# Antibody Fv variants against an Arthrobacter cold shock protein

The target is a cold shock protein from Arthrobacter globiformis, a member of a family that binds single-stranded nucleic acids.

Target sequence: MAQGTVKWFNAEKGFGFITPDDSDGDVFVHYSEIQTGGFKTLDENARVQFEIGQGAKGPQATGVTLV

Starting antibody Fv: VH: EVQLVQSGAEVKKPGSSVKVSCKASGYKNKDYADSWVRQAPGQGLEWMGEIFASVNFAYYAQKFQGRVTITADESTSTAYMELSSLRSEDTAVYYCARIIFLPTEKLGYWGQGTLVTVSS VL: NFMLTQPHSVSESPGKTVTISCTRSSGSITDLTVQWYQQRPGSAPTTVIYRDSKRPSGVPDRFSGSIDSSSNSASLTISGLKTEDEADYYCQSQDDDIVADVFGGGTKLTVL

The site combines an aromatic strand surface (W8, F15, F17, F28, H30) with a loop carrying the opposite charges of E12 and K13. Helical Y31 and loop residue E44 also take part. Numbering is sequential along each chain and follows no antibody scheme.

All structures and binding outcomes here are predicted rather than measured. Each candidate is made from, and compared with, the best design so far, called the reference.

## 1. Heavy-chain Y59W and F101V

Heavy-chain Y59 rests on target F15, and heavy-chain F101 lies against target N10, E12 and K13. With Y59W and F101V, predicted association deteriorates sharply.

No reliable pose emerges. Valine may cover too little of the loop, or tryptophan may crowd F15, but the effects cannot be separated. The start remains the reference.

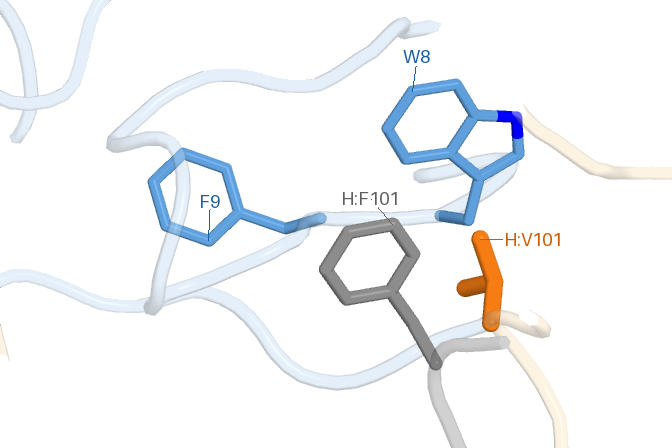
Heavy-chain F101V with target W8 and F9, the reference overlaid on the new pose (old side chain gray, new orange, target blue). Only one of the repeated predictions is pictured each time, with dashes for its possible hydrogen bonds; the text follows the consensus of the predictions, so the two can differ.

## 2. Light-chain L32G and Q94R

Light-chain L32 grazes target A11, E12 and K13, while light-chain Q94 lies against K13 and hydrogen-bonds to its backbone. For L32G with Q94R, predicted binding is far lower.

The complex cannot be placed with confidence. Arginine plausibly repels K13, though glycine could also loosen CDR-L1. Neither mutation is kept.

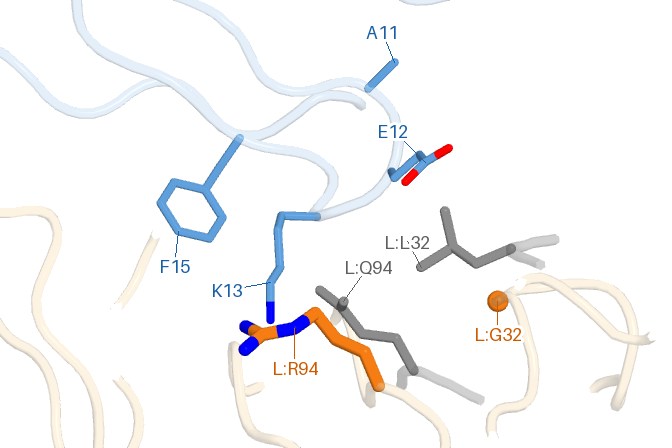
Light-chain Q94R and L32G with target A11, E12, K13 and F15.

## 3. Light-chain T33F and V99L

Light-chain T33 touches and hydrogen-bonds to target E12, and light-chain V99 contacts target F15. Carrying T33F and V99L, the Fv is predicted to bind more tightly.

F33 lies against E12 without the hydrogen bond, and L99 reaches target F28 as well as F15. Extra nonpolar burial may explain the gain, though neither mutation is tested alone. This candidate becomes the reference.

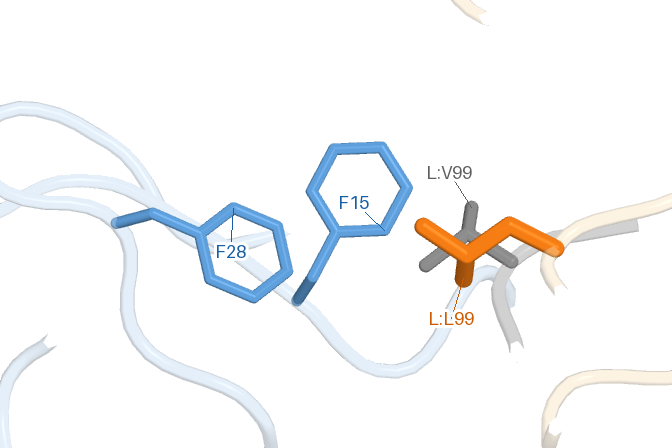
Light-chain V99L with target F15 and F28.

## 4. Heavy-chain A33E

Heavy-chain A33, in CDR-H1, has no steady target contact. If the binder acquires A33E, the complex is expected to be much less stable.

The glutamate forms a salt bridge with target K13, but heavy-chain F101 loses target N10 and E12, and heavy-chain D31 loses its hydrogen bond to target W8. A larger, charged residue probably disrupts an already occupied pocket. Alanine stays.

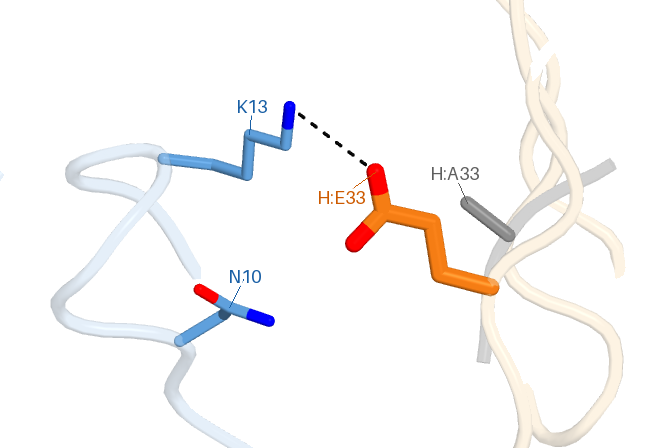
Heavy-chain A33E with target N10 and K13.

## 5. Heavy-chain D31I

Heavy-chain D31 rests on target W8 and hydrogen-bonds to W8 and N10. In terms of predicted binding, D31I is neither a gain nor a loss.

Isoleucine keeps the W8 contact without the hydrogen bonds, suggesting that they add little or that nonpolar contact compensates. The reference keeps D31.

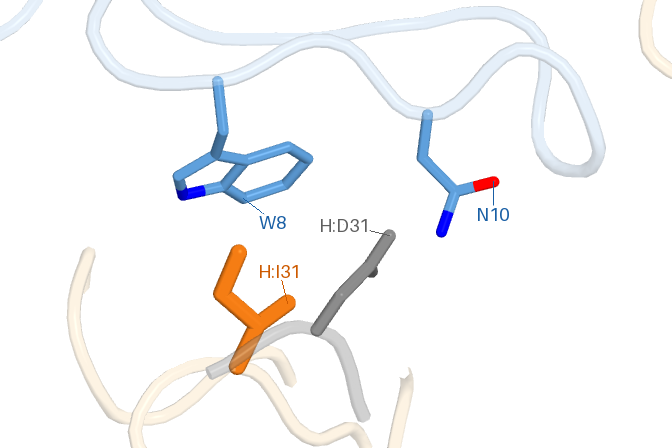
Heavy-chain D31I with target W8 and N10.

## 6. Light-chain F33K

Light-chain F33, in CDR-L1, sits against target E12. With F33K, modelled association seems to hold.

Lysine also lies against E12, with no salt bridge, so an aromatic ring appears unnecessary here. Light-chain L99 loses target F28 while heavy-chain Y59 gains target K57. The reference keeps F33.

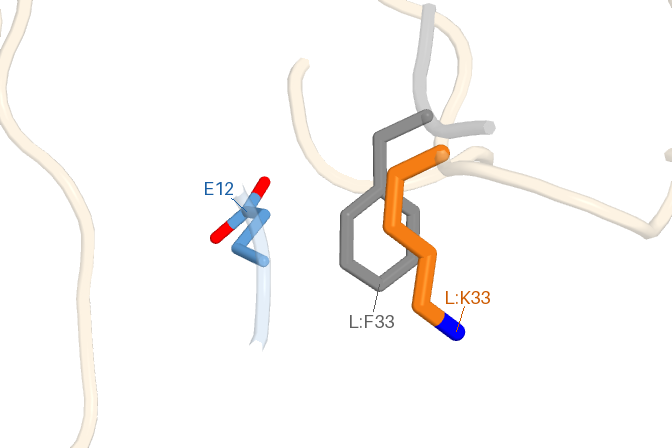
Light-chain F33K with target E12.

## 7. Heavy-chain F101K

Heavy-chain F101, in CDR-H3, covers target N10, E12 and K13. For F101K, computed binding is far lower.

The lysine pairs with target E44 instead, and the pose shifts, separating heavy-chain F57 from target F28. The ring probably seats the Fv on the loop, which also fits candidate 1. F101 stays.

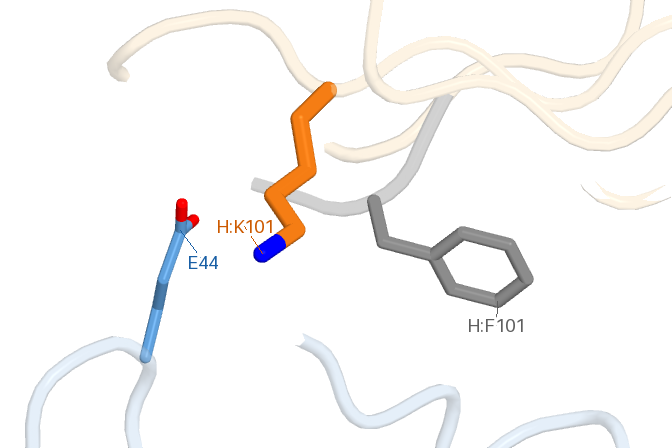
Heavy-chain F101K with target E44, the reference overlaid on the new pose.

## 8. Light-chain R51D

Light-chain R51, in CDR-L2, lies along target E12 and forms a salt bridge with it. Given R51D, the Fv is predicted to bind more loosely.

Aspartate puts a negative charge near E12, likely turning attraction into repulsion, and heavy-chain F101 loses contact with target N10 and E12. R51 is retained.

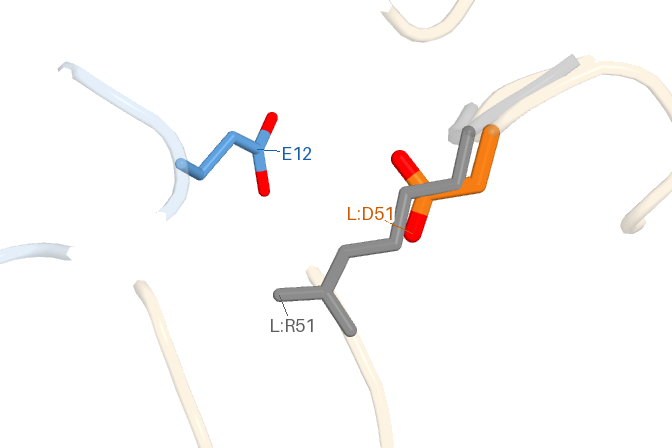
Light-chain R51D with target E12.

## 9. Light-chain Q94E

Light-chain Q94, in CDR-L3, touches target K13 and hydrogen-bonds to its backbone and side chain. If the binder acquires Q94E, the complex is expected to be slightly more stable.

Glutamate trades those bonds for a salt bridge, and heavy-chain Y59 gains a hydrogen bond to K13. Adding a complementary charge with little change of shape probably helps. This becomes the reference.

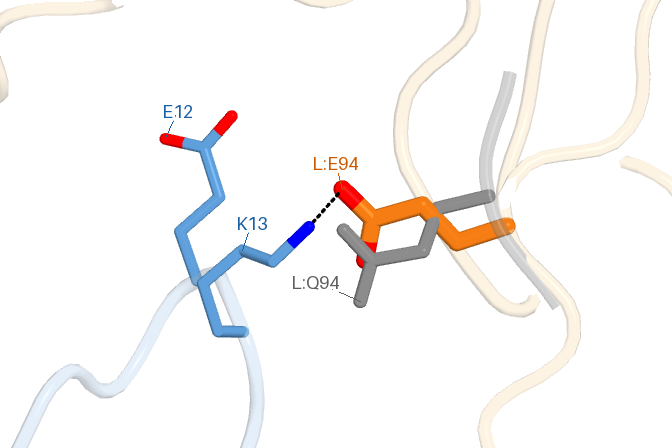
Light-chain Q94E with target E12 and K13.

## 10. Light-chain E94D and D96L

Light-chain E94 pairs with target K13. Light-chain D96 touches target Y31 and hydrogen-bonds to it, and also makes a backbone hydrogen bond to target H30. In terms of predicted binding, E94D with D96L is an improvement over the reference.

D94 keeps the salt bridge. L96 gives up the Y31 hydrogen bond but keeps the one to H30 and nestles against target K13, G14 and Y31. The broader packing, the shorter acid or both may be responsible. The pair is carried forward.

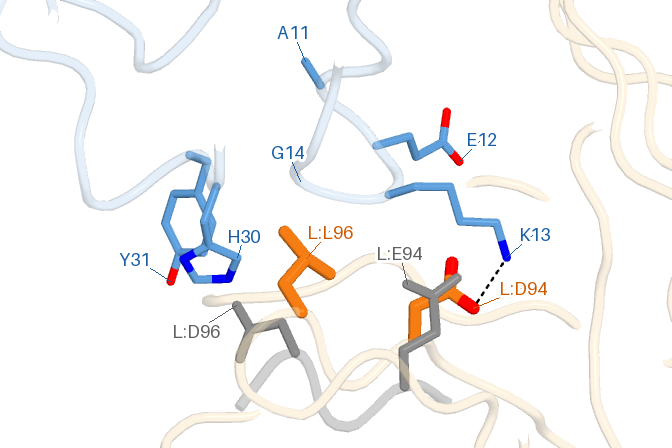
Light-chain D96L and E94D with target A11, E12, K13, G14, H30 and Y31.

## 11. Heavy-chain D31N and light-chain K54N

Heavy-chain D31 hydrogen-bonds to target W8 and N10, while light-chain K54 makes no lasting target contact. With D31N and K54N, predicted association seems to hold.

N31 keeps the W8 hydrogen bond and N54 stays off the interface, so neither original charge looks essential. The reference is unchanged.

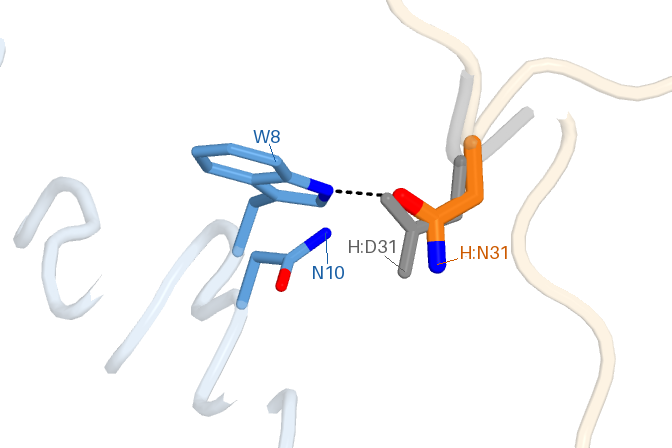
Heavy-chain D31N with target W8 and N10.

## 12. Light-chain D94K and L96S

Light-chain D94 pairs with target K13, and light-chain L96 contacts target K13, G14, H30 and Y31. For D94K with L96S, modelled binding is far lower.

The pose shifts: K94 only brushes target A11 and E12, S96 meets target Y31 and F39, and heavy-chain E50 loses its K13 salt bridge. Repulsion from K13 would fit candidate 2, though losing leucine may also matter. Both mutations are dropped.

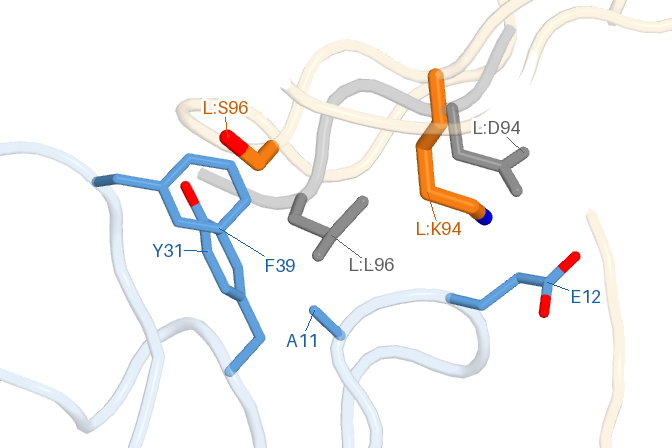
Light-chain L96S and D94K with target A11, E12, Y31 and F39, the reference overlaid on the new pose.

## 13. Light-chain D94Q

Light-chain D94 is one of three binder acids paired with target K13. With D94Q alone, the Fv is predicted to bind more loosely.

Glutamine still touches K13 but cannot form the salt bridge. As in candidate 9, negative charge appears to be what counts here. D94 stays.

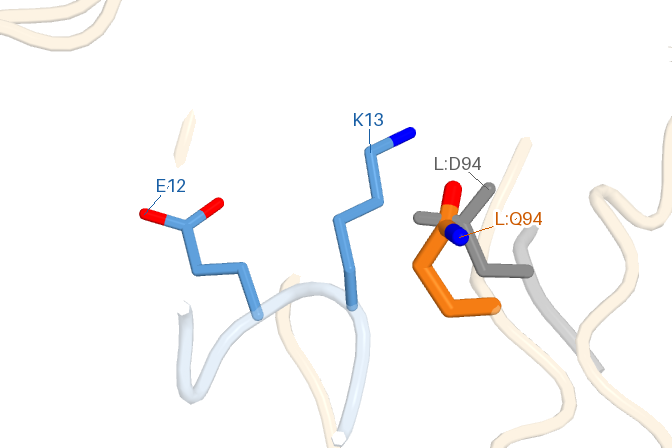
Light-chain D94Q with target E12 and K13.

## 14. Heavy-chain I100V

Heavy-chain I100, in CDR-H3, has no consistent target contact. If the binder acquires I100V, the complex is expected to be about as stable as before.

Valine makes no steady contact either, which probably explains why trimming one carbon matters little. The reference keeps I100.

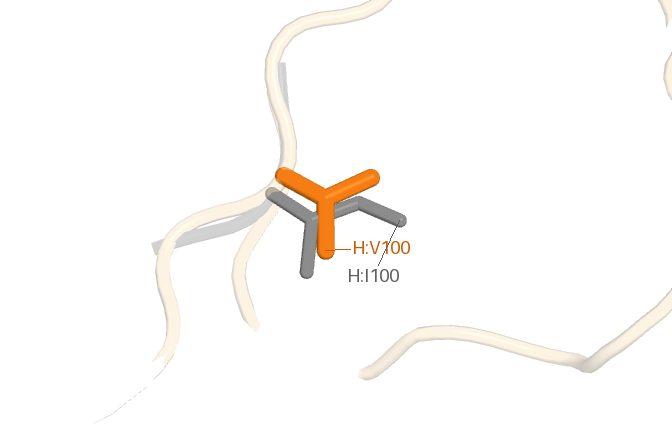
Heavy-chain I100V, with no target residue close enough to draw.

## 15. Heavy-chain K106R and light-chain L96E

Heavy-chain K106 forms a salt bridge with target E12, and light-chain L96 lies against target K13, G14 and Y31. In terms of predicted binding, K106R with L96E is a small step backward.

R106 keeps the bridge but approaches the positive K13. E96 keeps leucine's contacts and also touches E12, which now lies close to light-chain D94 too. Either meeting of like charges could carry a cost. Neither mutation is kept.

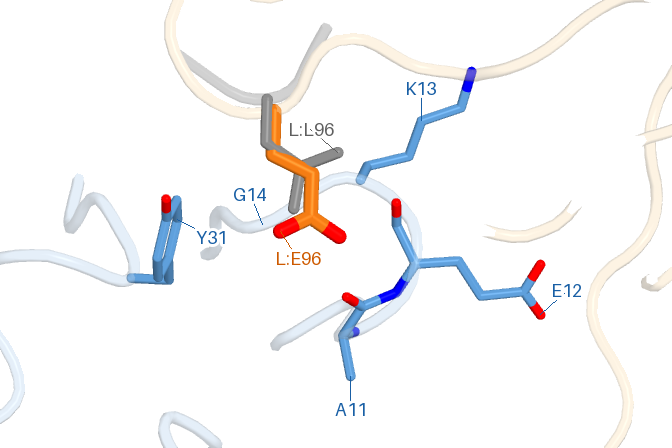
Light-chain L96E with target A11, E12, K13, G14 and Y31.

## 16. Heavy-chain K106R

Heavy-chain K106, the CDR-H3 partner of target E12, now changes alone. With K106R, computed association seems to hold.

Arginine again pairs with E12 and sits near K13, apparently at no net cost. This points to light-chain L96E as the source of the slight loss in candidate 15. The reference stands.

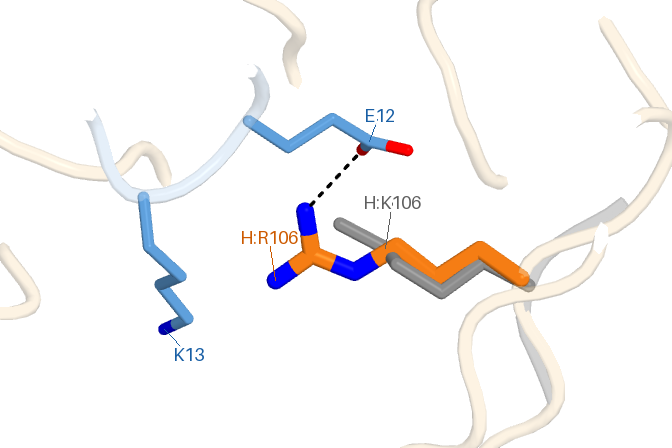
Heavy-chain K106R with target E12 and K13.

## What the predictions favor

Candidate 10 is the best overall and is predicted to bind far better than the start. It differs by light-chain T33F, Q94D, D96L and V99L.

Final Fv: VH: EVQLVQSGAEVKKPGSSVKVSCKASGYKNKDYADSWVRQAPGQGLEWMGEIFASVNFAYYAQKFQGRVTITADESTSTAYMELSSLRSEDTAVYYCARIIFLPTEKLGYWGQGTLVTVSS VL: NFMLTQPHSVSESPGKTVTISCTRSSGSITDLFVQWYQQRPGSAPTTVIYRDSKRPSGVPDRFSGSIDSSSNSASLTISGLKTEDEADYYCQSDDLDILADVFGGGTKLTVL

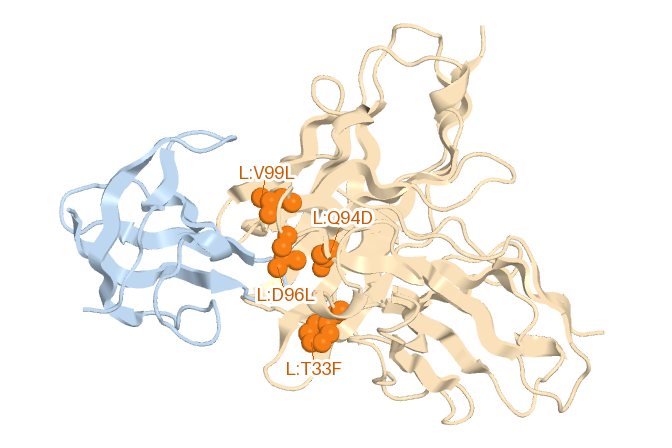
The final complex, with the target pale blue, the binder pale orange and side chains that differ from the start as orange spheres.

The predictions favor matching both charges on the target loop. Target K13 takes acids at heavy-chain 50 and light-chain 94 and 101, while target E12 takes light-chain R51 and either lysine or arginine at heavy-chain 106.

They also favor phenylalanine at heavy-chain 101 across that loop. Leucines at light-chain 96 and 99 suit the surface around target Y31, F15 and F28, although each arrives with a second mutation. Heavy-chain F52, V55, F57 and Y59 cover the aromatic strands, but none is varied alone. Heavy-chain 31 and 100 and light-chain 33 and 54 tolerate the changes tried.

The changes to avoid are an acid at light-chain 51, glutamate at heavy-chain 33, loss of the ring at heavy-chain 101 and, probably, a positive charge at light-chain 94 or glutamate at light-chain 96. A new salt bridge is not favored when it comes at the expense of the packing around the target loop.